# Side-chain substitutions in a minibinder against ribosomal protein bS20

The target was small ribosomal subunit protein bS20.

Target sequence: MPQIKSAIKRVKTQNATNKRNASELSKLRTAIKKFKNAVETDSKEDVSKLHLEAVRALDKAASKGLIHKNKAARDKSRLTKLANK

Starting binder sequence: PDEVLNEFVPAQHSIEDAMESIADKLEEMAKGNSELKEIVEKIFDKFDNIEDKLEDIQILIIKFVDALQ

Predicted complex (target, then binder):
Amino acid sequence: MPQIKSAIKRVKTQNATNKRNASELSKLRTAIKKFKNAVETDSKEDVSKLHLEAVRALDKAASKGLIHKNKAARDKSRLTKLANK
Amino acid sequence: PDEVLNEFVPAQHSIEDAMESIADKLEEMAKGNSELKEIVEKIFDKFDNIEDKLEDIQILIIKFVDALQ
């Protein structure tokens, strides 16, 4: 009996957490896309600002466990290469 | 309804973990070979596209669940 109520509570808590994590990952992907678009349009002031924002978003997501730290490190390296082209 | 999202997100996470493991191995295999590194970058671009599509599906699942309420 108590485990049935605990399981119901766990499902609701997991759903709320899943929606929050999806929102955070979407913000990360948006930050990366804004940077890549700025690189493609050769907007140098936007590239430097958006590069920093994307790097910060990657570090934040990794610290929250939303992405692996190896992925964060790899993506940061790839973004830096794009910023220096 | 909530169960669909709770099943999809772990599956999405598992797919992304597999892609990360593959990415590590591809980088190691391409060390010291610039032609292989270029091919690996194209594979990583495809991984980025897969991750975007998984996010799109998750967003649609969330909208579907919300519409049932």
């Amino acid at each position: 009996m108590p485990q049935i109520k605990s399981a119901i509570k766990r499902v609701k808590t997991q759903n709320a957490t899943n929606k929050r994590n999806a929102s955070e990952l979407s913000k990360l992907r948006t930050a990366i896309k804004k940077f890549k678009n700025a690189v493609e349009t050769d907007s140098k002031e936007d590239v430097s600002k958006l590069h920093l924002e994307a790097v910060r978003a990657l570090d934040k997501a990794a610290s929250k466990g939303l992405i692996h730290k190896n992925k964060a490190a790899r993506d940061k390296s790839r973004l830096t290469k794009l910023a220096n082209k | 309804p909530d169960e669909v999202l709770n099943e999809f997100v772990p599956a999405q996470h598992s797919i992304e973990d597999a892609m990360e493991s593959i990415a590590d191995k591809l980088e190691e295999m391409a060390k010291g070979n610039s032609e292989l590194k270029e091919i690996v970058e194209k594979i990583f671009d495809k991984f980025d596209n897969i991750e975007d599509k998984l996010e799109d599906i998750q967003i649609l699942i969330i909208k579907f669940v919300d519409a049932l309420q």

All structures and binding effects described here were computed, and none was measured.

1. With A23K/E41A installed, the binder was predicted to be inferior to the starting design. Ala23, in the binder's first helix, had rested against target Arg74, while Glu41, in the second helix, had lain against target Arg78 and formed a salt bridge with it. The variant could not be placed reliably on the target, so its new contacts were unknown. One mutation brought a positive charge near an arginine and the other removed an arginine's acidic partner. Either could have been costly, but their effects could not be separated. The starting design remained the current lead.

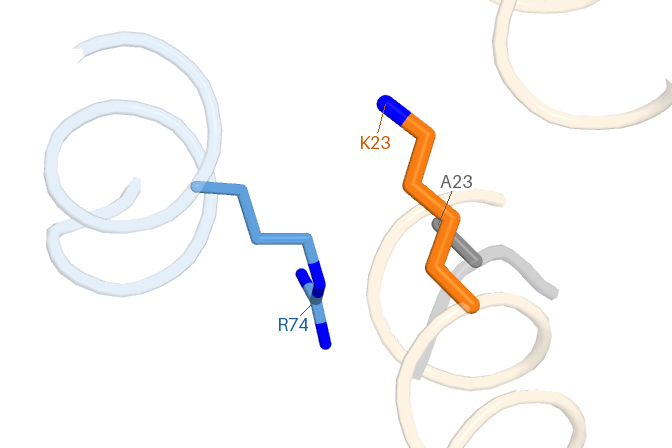
The A23K site beside target Arg74, with the old side chain in gray, the new one in orange and the target residue in blue. The close-ups each come from a single predicted structure, whose polar contacts are dashed; the text follows the consensus of the predictions, so the two can differ.

2. As for A23E, this variant was predicted to bind more loosely than the current lead. A glutamate in place of the alanine touching target Arg74 might have been expected to add a salt bridge, yet no dependable model of the complex emerged. Variants with either charge at binder position 23 had now fared poorly, which suggested that the small size of alanine mattered, although only the glutamate had been tested alone. Ala23 was retained.

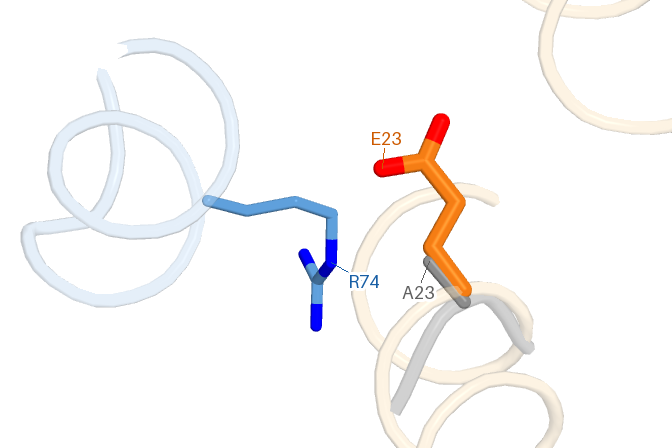
A23E near target Arg74, with the variant superimposed on the earlier design's pose.

3. E20A was flagged in the prediction as probably looser than the current lead. Glu20, in the binder's first helix, had lain against target His68, Asn70 and Lys71, hydrogen-bonded to the backbone of Lys71 and paired with Arg74. The alanine variant's position on the target was uncertain. A methyl group has neither the reach nor the charge to make those polar interactions, so their loss was a likely explanation, and the mutation was dropped.

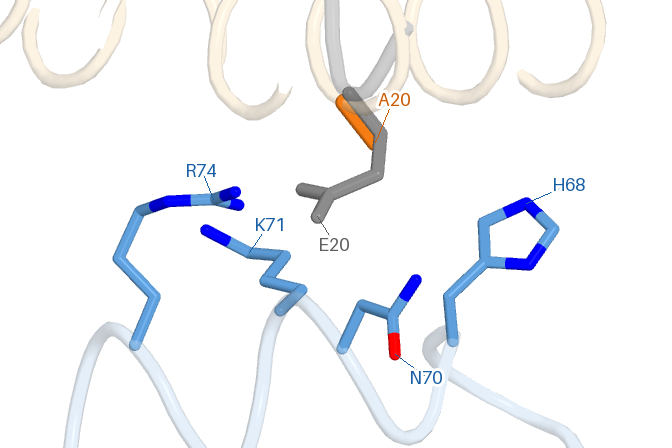
E20A overlaid on the earlier design's pose, with target His68, Asn70, Lys71 and Arg74.

4. With E51I in place, the design was predicted to be a superior binder. Glu51, in the binder's second helix, had formed a salt bridge with target Lys71, and the isoleucine packed against that same lysine. Lysine carries its charge at the end of a hydrocarbon chain, and a nonpolar neighbor can cover that chain without the cost of stripping water from a carboxylate. Elsewhere, binder Asp48 gained contact with target Lys71 and a salt bridge to Arg74, and binder Asn6 gained a hydrogen bond to target Asn15. In exchange, binder Glu20 ceased to pack against target Asn70 and Lys71, and binder Asp24 lost its bridge to Arg74. The benefit may therefore have come from the new packing, the wider rearrangement or both. This variant became the current lead.

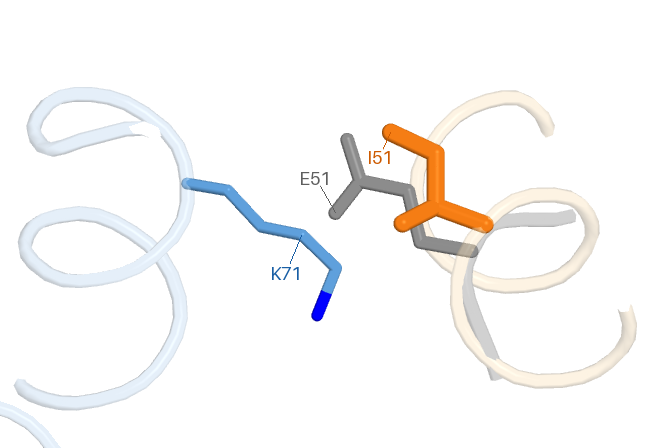
E51I and target Lys71, with the old binder superimposed on the new pose.

5. In the case of F44Y/I59L, predicted binding was about the same as that of the current lead. Both positions lay in the binder's second helix. Tyr44 leaned on target Arg74 as the phenylalanine had. Leu59 preserved the isoleucine's contacts with target Leu25 and Ser26 and also reached Ala22, while binder Asp52 stopped packing against target Arg29. Each mutation kept the general character of its side chain, aromatic at one site and aliphatic at the other, which probably accounted for the even result. Neither was carried forward.

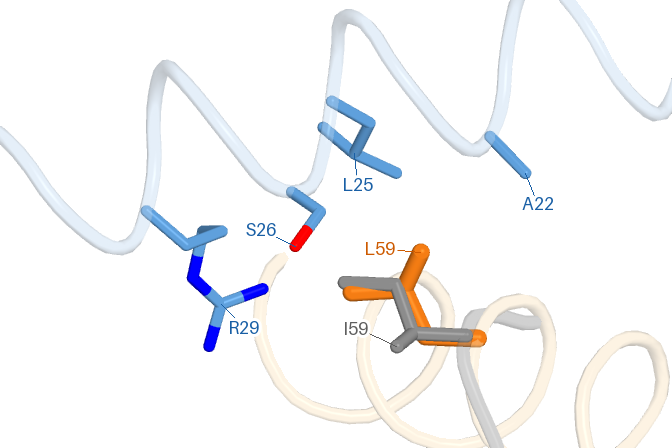
The I59L site with target Ala22, Leu25, Ser26 and Arg29.

6. D48L was flagged as likely to bind far more loosely than the current lead in the computed comparison. Asp48, in the binder's second helix, had touched target Lys71 and Arg78 and formed salt bridges with Arg74 and Arg78, although it also sat close to the like charge of target Asp75. The leucine variant yielded no trustworthy bound structure. Attraction to the arginines apparently outweighed any repulsion from the aspartate. Trading an acid for a hydrocarbon had helped at position 51, only one helical turn away, but the benefit did not transfer to this site, and Asp48 stayed.

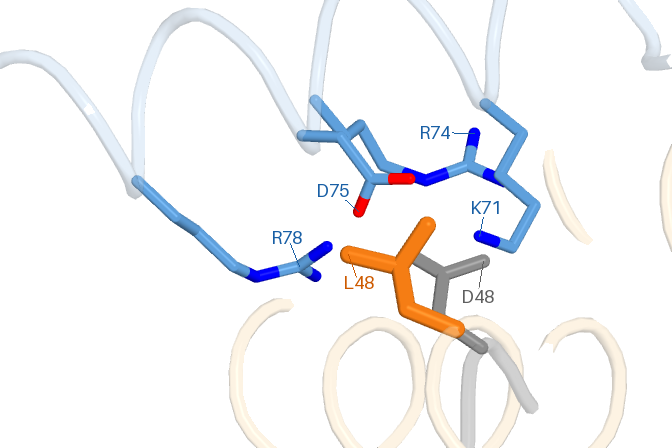
D48L among target Lys71, Arg74, Asp75 and Arg78, with the variant placed on the earlier design's pose.

7. With N6E/D52H introduced, the binder was predicted to be markedly inferior. Asn6, in the binder's first helix, had hydrogen-bonded to target Asn15 and Asn18. Asp52, in the second, had met target Arg29 through packing and a backbone hydrogen bond, and had paired with Lys71 while lying near Asp75. The replacement contacts could not be modelled reliably. A glutamate side chain cannot donate hydrogen bonds as an amide does, and histidine exchanges a negative charge for a bulkier ring. Either mutation might thus have been responsible, and both were discarded.

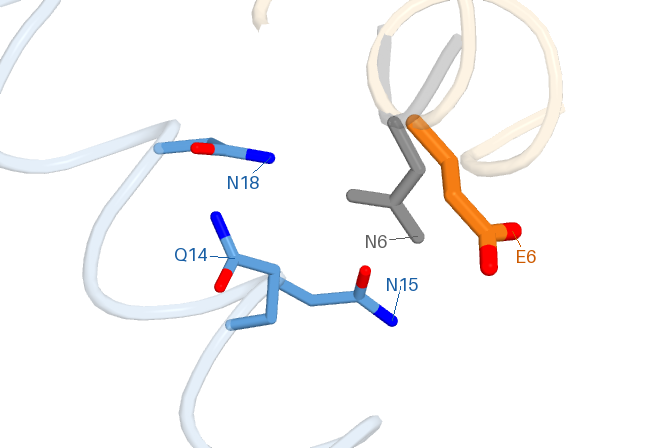
N6E superimposed on the earlier design's pose, beside target Gln14, Asn15 and Asn18.

8. As for I59D, the variant was predicted to hold the target much more loosely than the current lead did. Binder Ile59 had nestled against Leu25 and Ser26 on a target helix, and with aspartate there, no convincing arrangement of the complex was found. The mutation probably removed useful nonpolar packing and put a strongly hydrated charge beside a leucine. Although the target was rich in basic residues, this patch did not appear to welcome an acid. Ile59 was kept.

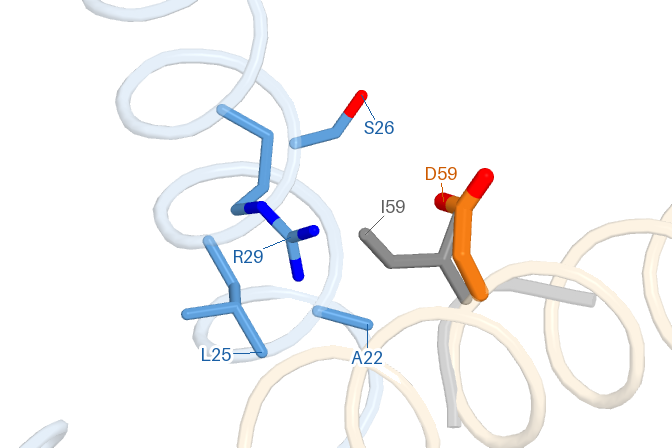
I59D with target Ala22, Leu25, Ser26 and Arg29, shown on the earlier design's pose.

9. The prediction flagged D48Q/I59M as probably far looser than the current lead. Binder Asp48 had bridged to target Arg74 and Arg78, and binder Ile59 had touched target Leu25 and Ser26, but where their replacements sat remained unresolved. Glutamine is polar but neutral, so it could not have preserved the salt bridges. The result agreed with D48L in suggesting a need for negative charge at position 48, although the longer, more flexible methionine might also have contributed. The pair was set aside.

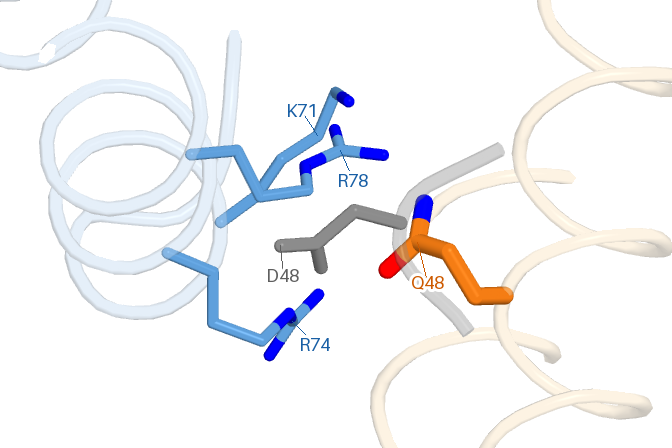
The D48Q site with target Lys71, Arg74 and Arg78.

10. With D52Y/E55D installed in its second helix, the binder was expected to prove greatly inferior. Binder Asp52 had engaged target Arg29 and Lys71, while binder Glu55 had lain against target Leu25 and formed a salt bridge with Arg29. The modelled complex was too uncertain to reveal new contacts. Tyrosine put a large neutral ring where a small acid had been, and aspartate kept the charge at position 55 but shortened its reach. Crowding, lost charge and lost reach were all plausible causes, and the current lead was unchanged.

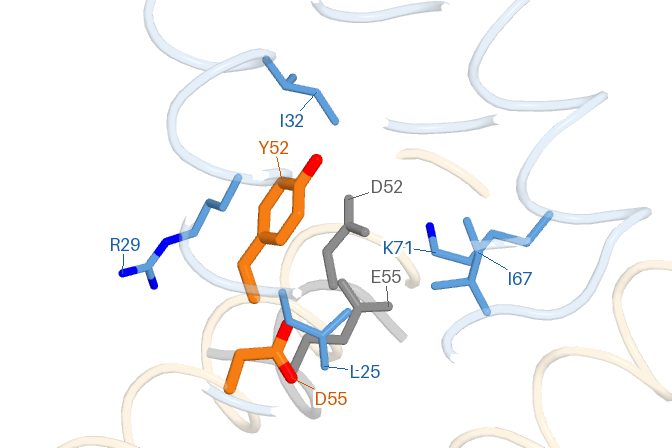
D52Y/E55D with target Leu25, Arg29, Ile32, Ile67 and Lys71.

11. For E20S, the computed binding was looser than that of the current lead. In the lead, binder Glu20 touched target His68 and formed a salt bridge with Arg74. Serine maintained the contact with His68, but its short, neutral side chain made no bridge. This pointed to the pairing with Arg74 as the valuable part of the glutamate's role, and serine was not adopted.

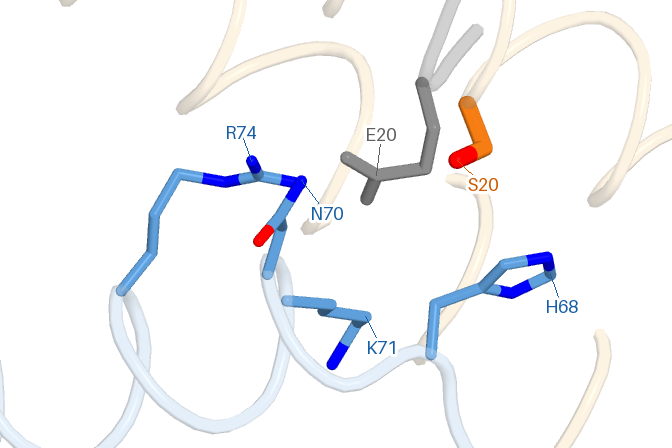
The E20S site with target His68, Asn70, Lys71 and Arg74.

12. E20L was flagged by computation as probably a weaker binder than the current lead. Leucine also kept contact with target His68 and gave up the bridge to Arg74. In addition, binder Asp2 lost its packing against target Asn15, and binder Asp24 lost a hydrogen bond to target Asn70. Alanine, serine and leucine differ in size and polarity, yet all had fallen short, so the missing carboxylate was the simplest shared explanation. Glu20 was retained.

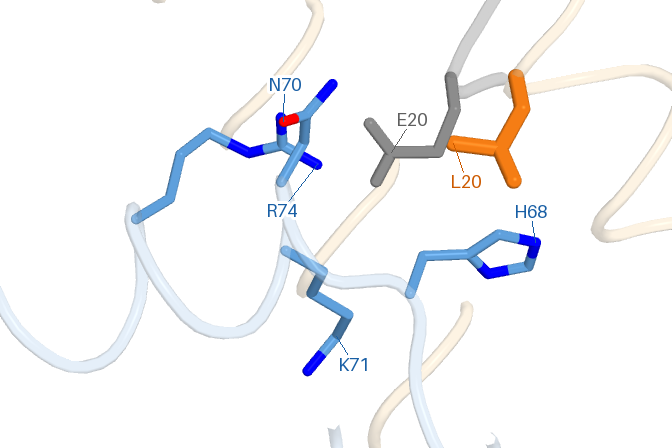
The E20L site with target His68, Asn70, Lys71 and Arg74.

13. With I59H in place, the design was predicted to be a far poorer binder than the current lead. The binder's isoleucine had fitted against target Leu25 and Ser26, whereas the histidine variant had no well-defined position on the target. Histidine is flat, polar and mostly neutral, so the difficulty at this site seemed to extend beyond negative charge. Together with I59D, the result suggested a preference for an aliphatic side chain, and Ile59 again stayed.

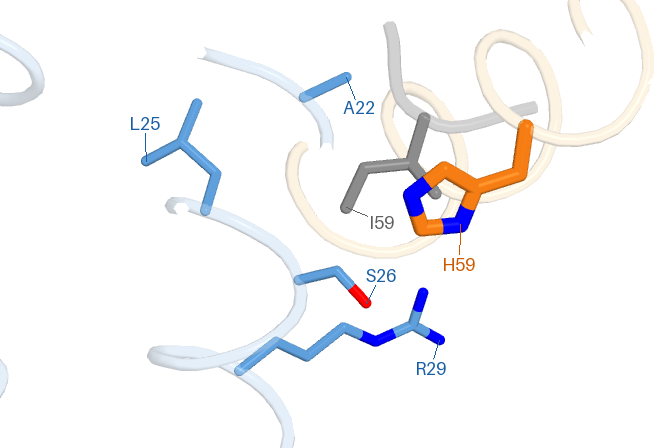
The I59H site with target Ala22, Leu25, Ser26 and Arg29.

14. As for V9Y, the variant was predicted to bind less tightly than the current lead. Val9, in the binder's first helix, had only grazed target Asn18. Tyrosine packed against that residue, and binder Ile62 came into contact with it too, but binder Asn6 lost its hydrogen bonds to target Asn15 and Asn18. The large ring may have disturbed polar interactions worth more than the packing it added. The mutation was not kept.

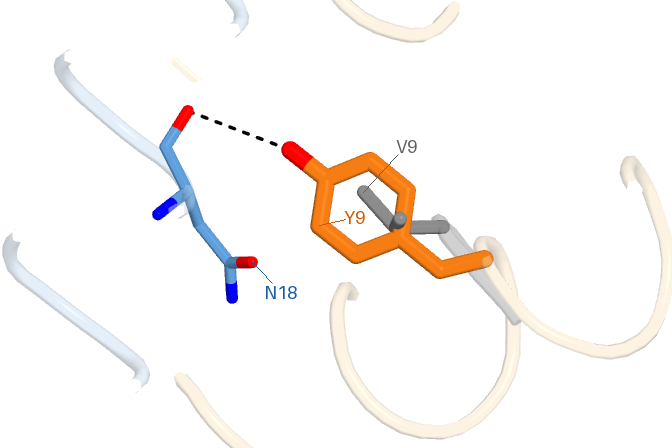
The V9Y site beside target Asn18.

15. D52E/I59K was flagged in the prediction as probably looser than the current lead. Binder Glu52 still touched target Arg29, but it formed salt bridges with Arg29 and Lys33 in place of the aspartate's bridge to Lys71. Binder Lys59 hydrogen-bonded to target Ser26 and gave up the isoleucine's packing on Leu25 and Ser26. Farther away, binder Asp2 gained contact with target Val11, and binder Glu20 gained contact with target Asn70 and a hydrogen bond to the Lys71 backbone. Binder Asp48, however, lost its bridge to target Arg74 and its packing against Lys71 and Arg78. The losses at positions 48 and 59 may have outweighed the gains, though neither mutation could be blamed alone. Both were dropped.

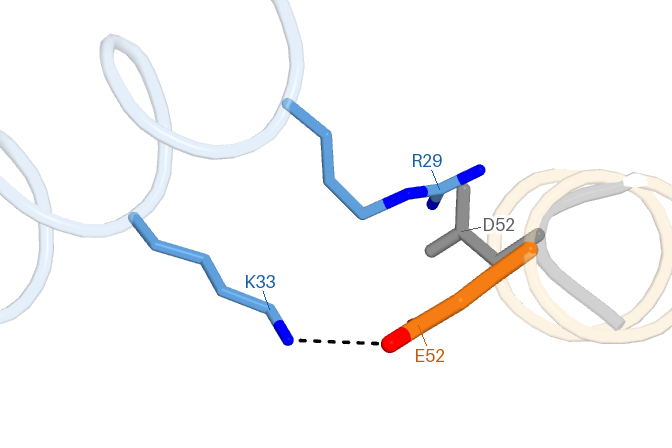
D52E with target Arg29 and Lys33, the old binder being overlaid on the new pose.

16. With F44L installed, the binder was predicted to be superior to the current lead. Leu44, in the binder's second helix, lay against target Arg74 just as the phenylalanine had, so the contacts did not explain the improvement. The smaller side chain may simply have fitted more comfortably along the arginine. The variant, which carried E51I/F44L, became the current lead.

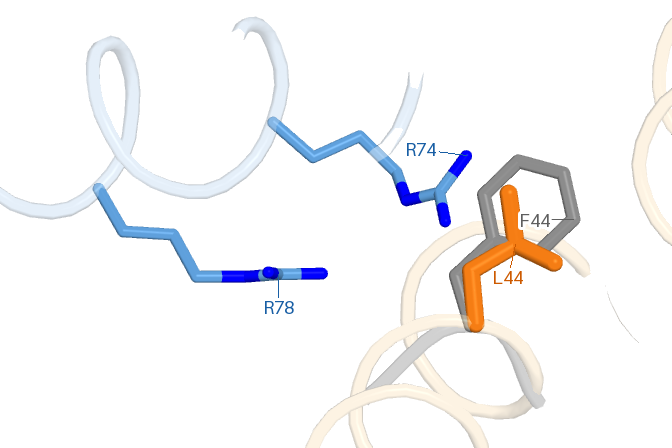
The F44L site with target Arg74 and Arg78.

17. In the case of D45E/E55L, the variant was predicted to bind more tightly than the current lead. In the binder's second helix, Asp45 had formed a salt bridge with target Arg78, and Glu45 packed against that arginine instead. Binder Glu55 had touched target Leu25 and Arg29 and bridged to the latter, whereas Leu55 lay against target Leu25 and Ile67, nonpolar partners well suited to leucine. New hydrogen bonds joined binder Asp2, Glu16 and Glu20 to target Asn18, the His68 backbone and Asn70, respectively. Those from binder Asp2 and Asn6 to target Asn15, and from binder Asp17 to target His68, disappeared. The hydrophobic contact offered a plausible reason for the gain, but neither mutation was tested alone. Both were carried forward.

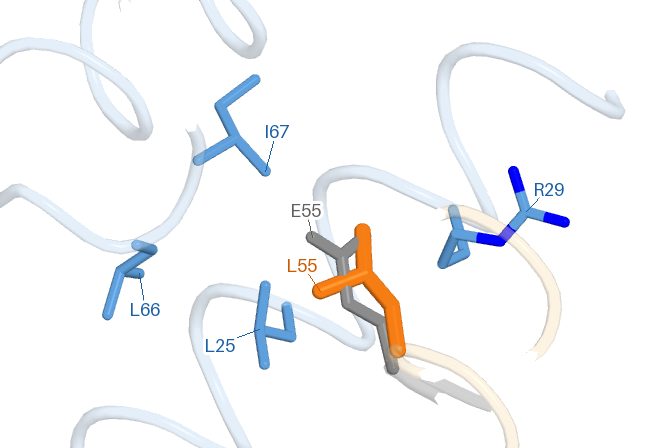
The E55L site with target Leu25, Arg29, Leu66 and Ile67.

The best design of the series was variant 17, which carried F44L/D45E/E51I/E55L. It was predicted to bind far better than the starting design, and its interface was modelled with confidence.

Final binder sequence: PDEVLNEFVPAQHSIEDAMESIADKLEEMAKGNSELKEIVEKILEKFDNIIDKLLDIQILIIKFVDALQ

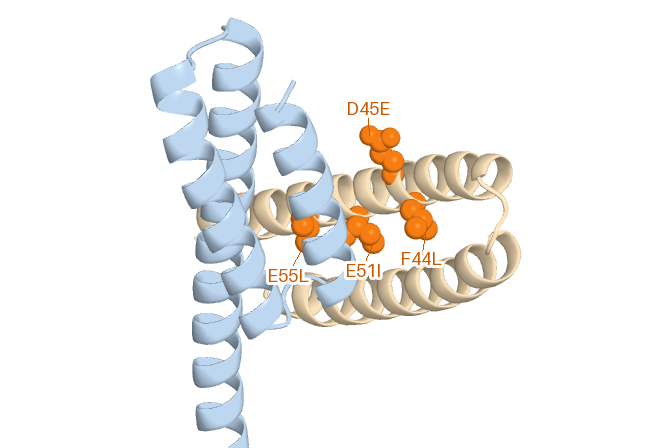
The whole final complex, with the target in pale blue, the binder in pale orange and the side chains that differ from the start as orange spheres.

Taken together, the predictions favored a binder that met the target's arginines with well-placed acids. The clearest cases were binder Glu20, paired with target Arg74, and binder Asp48, paired with Arg74 and Arg78. In the final model, binder Glu41 also bridged to target Arg78, binder Asp52 to target Arg29 and Lys71, and binder Asp56 to Arg29, although their individual contributions were not isolated. Near the binder's amino terminus, the polar side chains Asp2 and Asn6 faced target Asn18, and both residues hydrogen-bonded to it.

Between the acids of the second helix, the predictions favored aliphatic side chains: Leu44 against target Arg74, Ile51 against target Lys71, Ile59 against target Leu25 and Ser26 and, in combination with Glu45, Leu55 against target Leu25 and Ile67. They disfavored neutral replacements at positions 20 and 48, polar or charged residues at 59, long charged residues at 23 and a bulky ring at 9. Salt bridges thus had to be judged site by site, since those at positions 20 and 48 appeared important to predicted binding, while those at 45, 51 and 55 gave way to packing in the best design.